Side-chain changes in an antibody Fv against a Sphingomonas WGR domain protein

The target was a WGR domain-containing protein from an unclassified Sphingomonas, possibly a single domain of it: MCFSIELAAIDAARNCRRRYRVEASQDLFGAWLVTITFGRLGTPGRTITHVADDERQARRLVTACLRVRATAPRRFGVAYRERARSVSSSWSDIVFDGPVQPATVKLASA

The starting antibody Fv, numbered sequentially along each chain, was: VH: QVQLQESGPGLVKPSETLSLTCTVSGFFISDYSLHWVRQAPGKGLEWLGVILRDGETYYNTPFTSRLTISVDTSKNQFSLKLSSVTAADTAVYYCARIGGTTFDHWGQGTLVTVSS VL: EIVLTQSPDFQSVTPKEKVTITCRASQSLSVFLHWYQQKPDQSPKLLIKHIKKLSSGIPSRFSGSGSGTDFTLTINSLEAEDAATYYCQQNYKLPLTFGQGTKLEIK

The two are predicted to dock like this:
């Protein structure tokens, strides 16, 4: 697992409980995989797997997925917030550019 | 162009070791996972095992005690040894590589008959 | 191990007809289901990868569909040259496995 980020967009007043996970990894044969899981928080959701041509395309797919999630406040009024990540050092340049969770502004200085 | 070619004896006696070599051209074997697949006459395809790019091997469950897959990078070859053969091991044997996530190139296949 | 069960085992069909071959997996495969064509005395040839992506040079009359555990290979207007045995294959988990094959003959 080279990269994994889990996001959630939660607003009880709007009945919004969305989850979104994007992962990048290589299979046993060296193929790059980008796996996306999304749906209502607390359900298994739907999983889509993309086979990327190479690491560069895998990075572009992950980045594009995160950029779309960052537009959620404009599209439906609820921001995605990061809930978890697991990231190798070579992938640490890829970040979610959305609102910072109020209780956990931490990370660029650690 | 990418090519794979099986070679070895076409006839092997029961209880002996079946030994095949796959010679490849158009790619370096260290860059791909390398597989053996067989097909008994009139039957379907059976995956035997793989040697991965890092040299680790994985063998299909029925073959774990009898099968060895190895590489010789200096000759751009990889090989199969299957010990203690019986008539049930009579088959056409293919070498193949996985490009991306699929078998994209296969050898022509070689028939090995196990008979007294 | 993941078992792939094809249906039918054998089919004799008239040219120009639509042919459907199914493959059912014993567990979900994500996108890791592929189809191969094998003509008599030849090596297998990759036909469709990742459920529905045609391999280079494969005629557009071939298509693939399905998800989860149920997958289908379709030949929309059968040609005489399509007489062959067709295999589904999974590489979602080791060991890699093939379906038992579906033999098509042309009348």
């Amino acid at each position: 697992m080279c990269f994994s980020i889990e996001l959630a967009a939660i607003d009880a007043a709007r009945n919004c409980r969305r989850r979104y996970r994007v992962e990048a990894s290589q299979d046993l044969f060296g193929a790059w995989l980008v796996t996306i899981t999304f749906g209502r928080l607390g359900t298994p959701g739907r999983t889509i797997t993309h086979v990327a041509d190479d690491e560069r395309q895998a990075r572009r797919l992950v980045t594009a997925c995160l950029r779309v999630r960052a537009t959620a406040p404009r599209r439906f009024g609820v921001a995605y917030r990061e809930r978890a990540r697991s990231v190798s050092s070579s992938w640490s340049d890829i970040v979610f550019d959305g609102p910072v969770q109020p209780a956990t502004v931490k990370l660029a200085s650690a | 162009q990418v090519q794979l070619q099986e070679s070895g004896p076409g006839l092997v006696k029961p209880s002996e070791t079946l030994s095949l070599t796959c010679t490849v051209s158009g790619f370096f074997i260290s860059d791909y996972s390398l597989h053996w697949v067989r097909q008994a006459p009139g039957k379907g395809l059976e995956w035997l095992g793989v040697i991965l790019r890092d040299g680790e091997t994985y063998y299909n469950t029925p073959f774990t005690s009898r099968l060895t897959i190895s590489v010789d990078t200096s000759k751009n070859q990889f090989s199969l040894k299957l010990s203690s053969v019986t008539a049930a091991d009579t088959a056409v044997y293919y070498c193949a590589r996985i490009g991306g996530t699929t078998f994209d190139h296969w050898g022509q296949g070689t028939l090995v008959t196990v008979s007294s | 191990e993941i078992v792939l069960t094809q249906s039918p085992d054998f089919q004799s069909v008239t040219p120009k007809e639509k042919v459907t071959i199914t493959c059912r997996a014993s567990q979900s495969l994500s996108v890791f289901l592929h189809w191969y064509q094998q003509k008599p005395d030849q090596s297998p040839k990759l036909l469709i990868k990742h459920i529905k992506k045609l391999s280079s040079g494969i005629p557009s009359r071939f298509s693939g569909s399905g998800s989860g555990t149920d997958f289908t290979l379709t030949i929309n207007s059968l040609e005489a040259e399509d007489a062959a045995t067709y295999y589904c294959q999974q590489n979602y988990k080791l060991p890699l496995t093939f379906g038992q094959g579906t033999k098509l003959e042309i009348k």

All structures and binding effects described here came from computation rather than measurement.

The first round changed heavy glycine 99 to histidine in CDR-H3, where the glycine had no steady contact with the target. Predicted binding was stronger, and this design became the template, the best so far and the base for further changes. The histidine made no steady contact either, so contacts did not explain the gain. Replacing a flexible glycine may have restrained the loop.

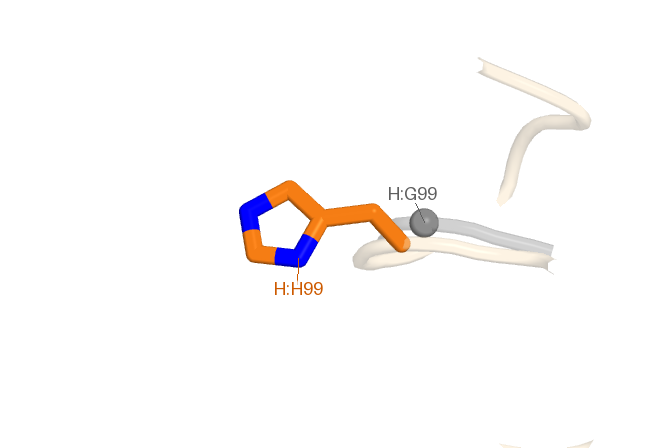
Heavy glycine 99 to histidine, with the old side chain gray and the new one orange; target residues, blue in close-ups, were too distant to draw here. Each close-up shows one of several predicted models, with close polar atoms joined by dashes; the text counts only contacts that most of the models share.

Round two paired heavy arginine 53 to methionine in CDR-H2 with light leucine 96 to phenylalanine in CDR-L3. The arginine had grazed target Phe29 and Gly30, and the leucine had rested against Phe29. The pair was predicted to destabilize the complex greatly and was dropped. The binder could not be placed reliably on the target. A larger ring may have crowded target Phe29, but neither change was tested alone.

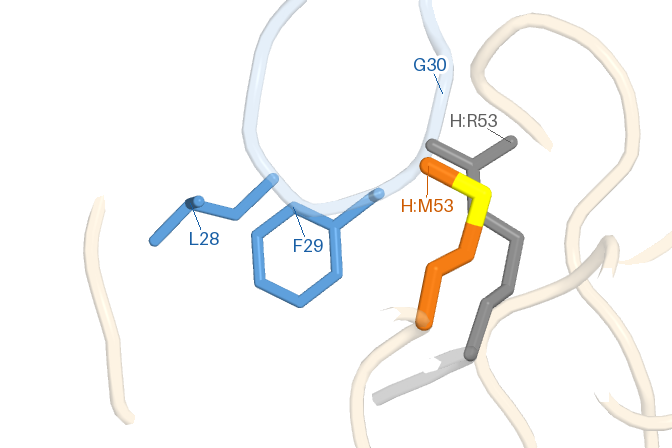
Heavy arginine 53 to methionine, with target Leu28, Phe29 and Gly30.

Round three changed heavy isoleucine 98 to leucine in CDR-H3 and light serine 30 to aspartate in CDR-L1. The isoleucine had packed against target Phe29, while in this template the serine only brushed target Thr49. Predicted binding grew stronger, and both changes entered the template. The leucine stayed against Phe29, the aspartate hydrogen-bonded to Thr49, and heavy Tyr58 met target Leu28. A carboxylate is a good partner for a threonine hydroxyl, and leucine's different branching may have suited the ring, so either could have contributed.

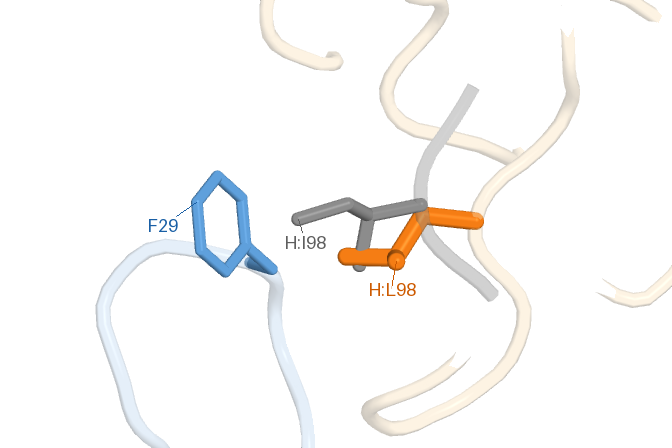
Heavy isoleucine 98 to leucine, beside target Phe29.

In round four the change was heavy threonine 101 to arginine, at a CDR-H3 position that had lain against target Val51. It was predicted to stabilize the complex and was kept. The arginine formed a salt bridge with target Asp27 and packed against both Asp27 and Phe29. Elsewhere, heavy Ser33 met target Phe29, heavy Arg53 met target Gly30, and heavy His99 hydrogen-bonded to the backbone of target Asp53. Heavy Val50 left target Phe29, while heavy Tyr58 and light Leu94 left target Leu28. The longer side chain probably reached surface that threonine could not, although this round did not separate size from charge.

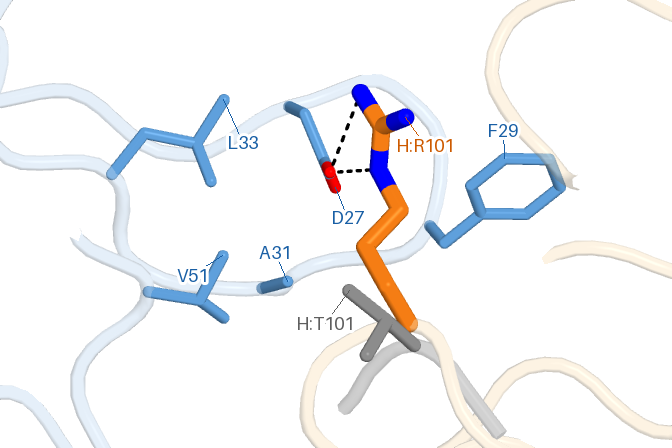
Heavy threonine 101 to arginine, among target Asp27, Phe29, Ala31, Leu33 and Val51.

Round five changed heavy serine 33 to valine in CDR-H1, where the serine had sat against target Phe29. Predicted binding was weaker, so serine stayed. The valine still touched Phe29, but heavy Arg53 lost its contact with target Gly30. The branched side chain may have been too bulky, nudging the target's loop out of position.

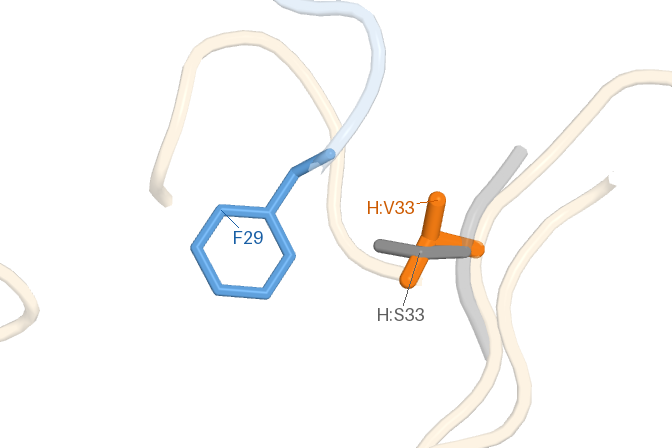
Heavy serine 33 to valine, next to target Phe29.

Light leucine 94 to glutamate followed in round six. This CDR-L3 leucine had also packed against target Phe29. The change was predicted to destabilize the complex and was set aside. The glutamate found no lasting partner, and the likely cost was the loss of a nonpolar contact with the ring, which a charged group replaces poorly.

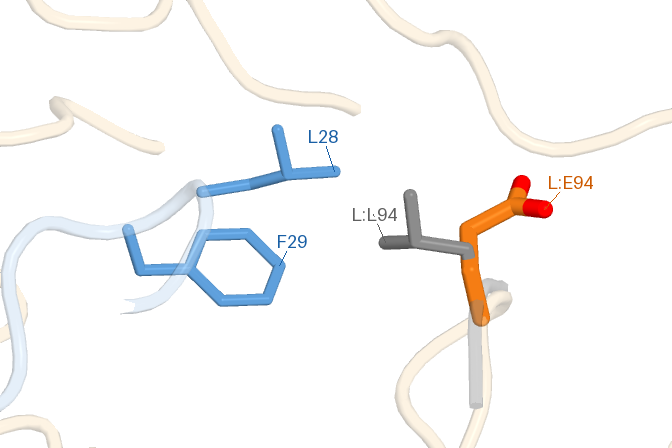
Light leucine 94 to glutamate, with target Leu28 and Phe29.

Round seven combined heavy glycine 100 to alanine in CDR-H3 with light tyrosine 92 to arginine in CDR-L3. The glycine had skimmed target Ala31 and Val51, and the tyrosine had made no steady contact. Together they gave stronger predicted binding, and the template took both. The alanine lightly touched the same residues plus target Ala52 and Asp53, the new arginine had no steady partner, and heavy Arg101 gained packing against target Val51. Alanine may have settled CDR-H3 against the target, but the credit could not be assigned to either change.

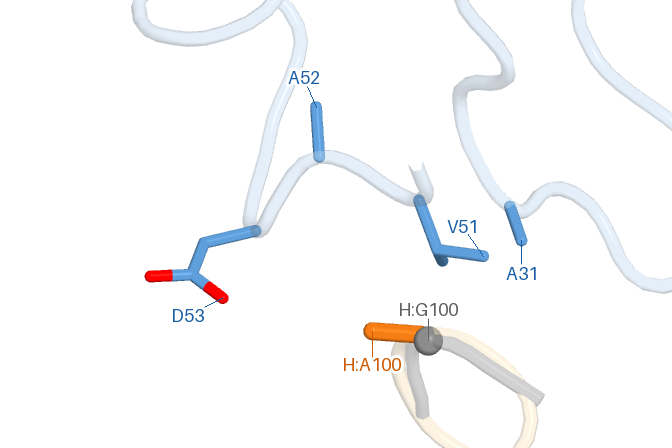
Heavy glycine 100 to alanine, near target Ala31, Val51, Ala52 and Asp53.

Round eight changed heavy arginine 101 to lysine. The arginine had formed the salt bridge with target Asp27 and lain against Phe29 and Val51. Predicted binding was about the same, and the template kept arginine. The lysine preserved the salt bridge and packed against target Ala31 and Val51, while light Leu94 regained target Leu28. One long, flexible side chain apparently stood in for another.

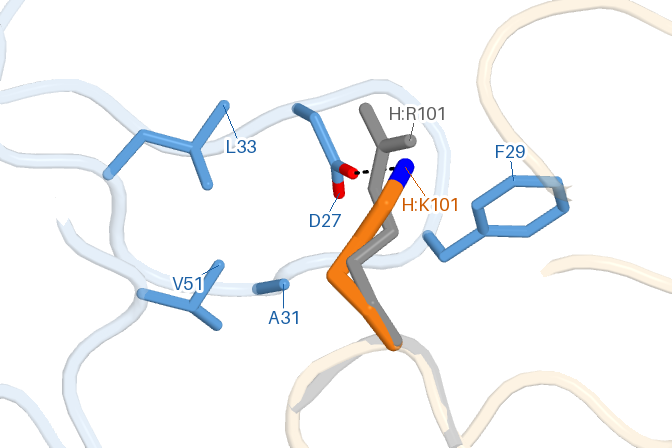
Heavy arginine 101 to lysine, with target Asp27, Phe29, Ala31, Leu33 and Val51.

Round nine moved to the framework with light lysine 49 to asparagine. The lysine had only just reached target Asp53. The change was predicted to leave the complex about as stable as before and was not adopted. The asparagine made no steady contact, and light Phe32 lost touch with target Leu33. The glancing contact between opposite charges had probably contributed little.

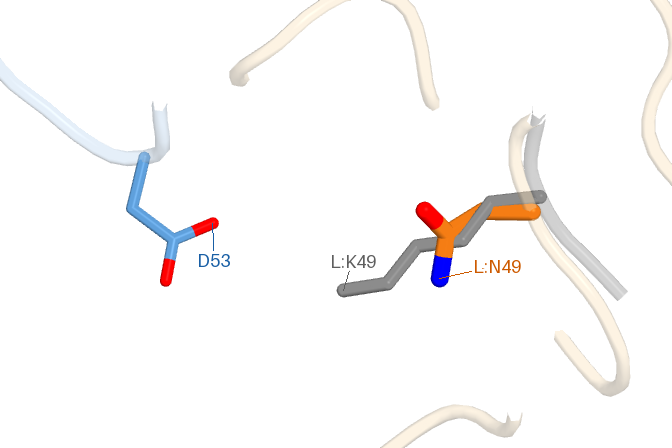
Light lysine 49 to asparagine, near target Asp53.

In round ten, heavy leucine 98 to methionine replaced a side chain that had pressed against target Phe29. Predicted binding hardly moved, and leucine remained. The methionine held the same contact, heavy Tyr58 gained target Leu28, and light Phe32 lost target Val51. A flexible nonpolar chain of similar volume seemed to fill the space equally well.

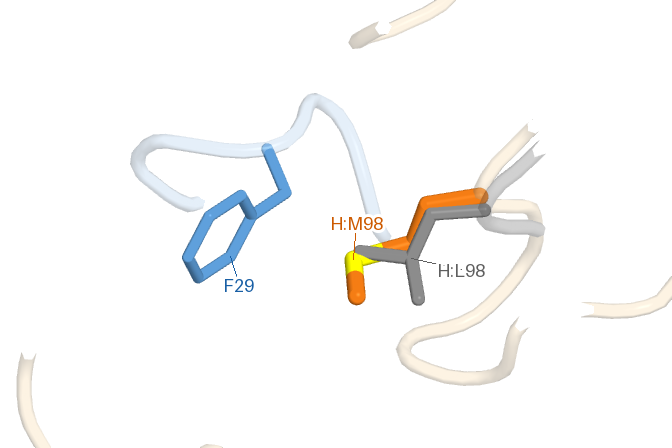
Heavy leucine 98 to methionine, beside target Phe29.

Round eleven changed heavy leucine 98 to tyrosine and heavy arginine 101 to methionine. Both old residues had touched target Phe29, and the arginine had also engaged target Asp27 and Val51. Predicted binding was far weaker, and the template stood. No dependable structure of the complex emerged. The tyrosine may have overfilled the space beside Phe29, and methionine could not form a salt bridge, but their effects were not separated.

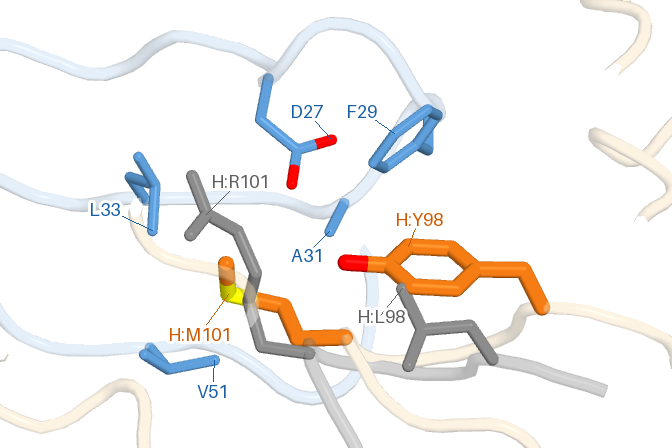
Heavy leucine 98 to tyrosine and heavy arginine 101 to methionine, with target Asp27, Phe29, Ala31, Leu33 and Val51.

Round twelve tested heavy arginine 53 to glutamine, where the arginine had rested on target Gly30. With predicted binding essentially unchanged, the template kept arginine. The glutamine hydrogen-bonded to the backbone of target Phe29. One modest contact seemed to replace another, suggesting that a positive charge was not required here.

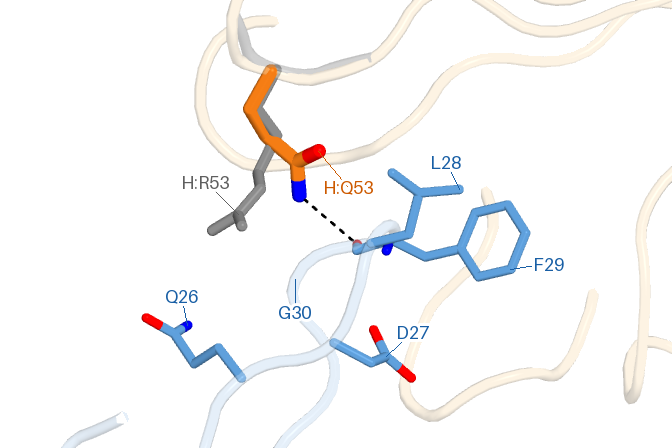
Heavy arginine 53 to glutamine, alongside target residues Gln26 through Gly30.

Round thirteen changed light histidine 50 to methionine in CDR-L2. The histidine had leaned on target Val51. This was predicted neither to stabilize nor to destabilize the complex appreciably, and it was not carried forward. The methionine also covered Val51, so the position probably supplied packing surface that did not depend on histidine's polar ring.

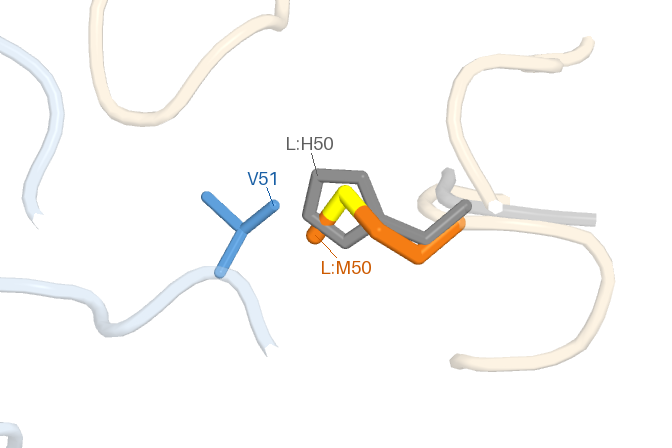
Light histidine 50 to methionine, next to target Val51.

Heavy leucine 98 to tryptophan came in round fourteen, again replacing the leucine that lay against target Phe29. The change was predicted to destabilize the complex severely and was discarded. The tryptophan touched Phe29 and heavy Tyr58 gained target Leu28, but heavy Ser33, His35 and Arg101 all lost contact with Phe29. The large indole probably displaced the target's ring from its other partners. This fitted the tolerance of isoleucine, leucine and methionine here, and the poor result of the pair containing tyrosine.

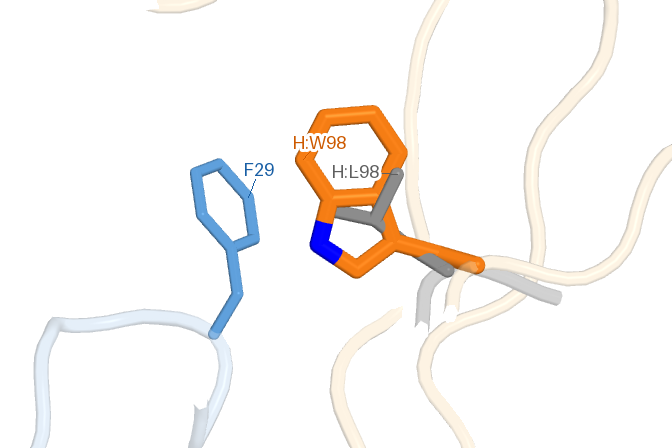
Heavy leucine 98 to tryptophan, beside target Phe29.

Round fifteen joined heavy arginine 53 to aspartate with light aspartate 30 to tyrosine. The arginine had contacted target Gly30, and the light aspartate had hydrogen-bonded to target Thr49. Much weaker predicted binding followed, and neither change was kept. Heavy Asp53 had no steady partner, while light Tyr30 packed against Thr49 and hydrogen-bonded to its backbone. Heavy Ser33 lost target Phe29, heavy Arg101 lost target Val51, and light Val31 lost target Thr49. Repulsion from target Asp27 or a shift forced by the bulky tyrosine could have been responsible.

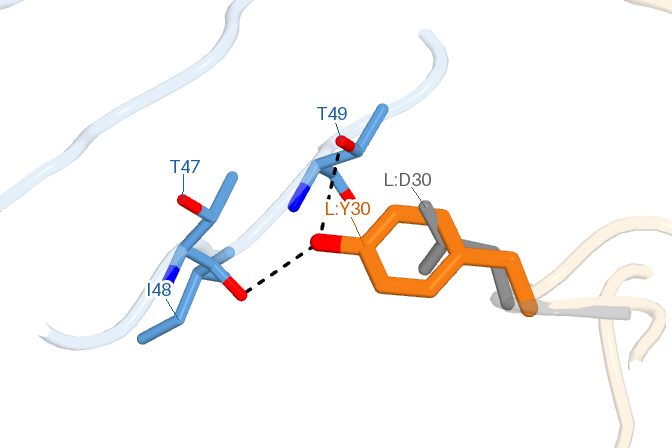
Light aspartate 30 to tyrosine, with target Thr47, Ile48 and Thr49.

Round sixteen changed light phenylalanine 32 to leucine in CDR-L1 and light lysine 53 to glycine in CDR-L2. The phenylalanine had covered target Leu33 and Val51, and the lysine had brushed Val51. The pair was predicted to destabilize the complex sharply, leaving the template as it was. The leucine scarcely reached Val51, the glycine made no steady contact, and light Val31 came away from target Thr49. Losing the broad ring over nonpolar strand residues was a plausible cause, though glycine may also have loosened its loop.

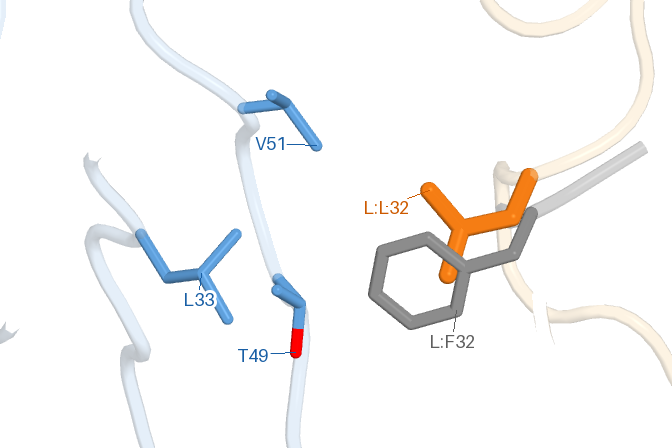
Light phenylalanine 32 to leucine, with target Leu33, Thr49 and Val51.

Round seventeen changed heavy arginine 101 to leucine, at the position that had paired with target Asp27 and packed against Phe29 and Val51. Predicted binding stayed about level, and arginine was retained. The leucine had no salt bridge but lay against target Phe29, Ala31 and Val51. Light Leu96 gained target Phe29, and light Phe32 lost target Val51. Since arginine, lysine and leucine fared alike, filling this space probably mattered more than charge.

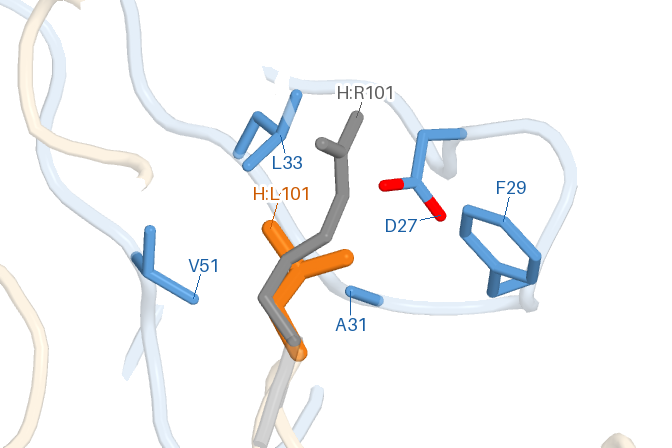
Heavy arginine 101 to leucine, among target Asp27, Phe29, Ala31, Leu33 and Val51.

The best design overall was the template from round seven, with far stronger predicted binding than the start and a confidently modelled interface. It carried heavy Leu98, His99, Ala100 and Arg101, together with light Asp30 and Arg92.

Its sequence was: VH: QVQLQESGPGLVKPSETLSLTCTVSGFFISDYSLHWVRQAPGKGLEWLGVILRDGETYYNTPFTSRLTISVDTSKNQFSLKLSSVTAADTAVYYCARLHARTFDHWGQGTLVTVSS VL: EIVLTQSPDFQSVTPKEKVTITCRASQSLDVFLHWYQQKPDQSPKLLIKHIKKLSSGIPSRFSGSGSGTDFTLTINSLEAEDAATYYCQQNRKLPLTFGQGTKLEIK

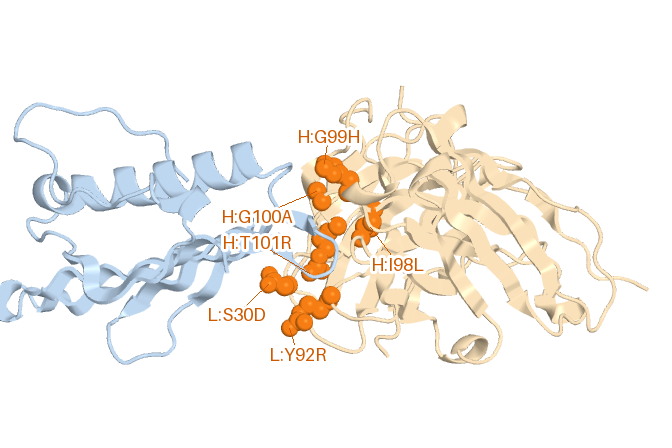
The whole final complex, with the target pale blue, the binder pale orange and the side chains that differ from the start as orange spheres.

The predictions favored a close fit around target Phe29, supplied by heavy Ser33, His35, Leu52, Leu98 and Arg101 and light Leu94. They preferred small serine to valine at heavy 33, a medium nonpolar side chain at heavy 98, and leucine to glutamate at light 94. Heavy 101 did well with a side chain longer than threonine, whether it paired with target Asp27 or simply packed. Histidine was favored over glycine at heavy 99, while heavy Ala100 and light Arg92 were supported only as a pair.

On the target's strands, the favored designs covered Leu33 and Val51 with aromatic light Phe32, added histidine or methionine at light 50 against Val51, and met Thr49 with light Val31 and a hydrogen bond from light Asp30. The clearest thing to avoid was a large aromatic side chain at heavy 98. Paired changes also counted, less certainly, against phenylalanine at light 96, methionine or aspartate at heavy 53, tyrosine at light 30, leucine at light 32 and glycine at light 53.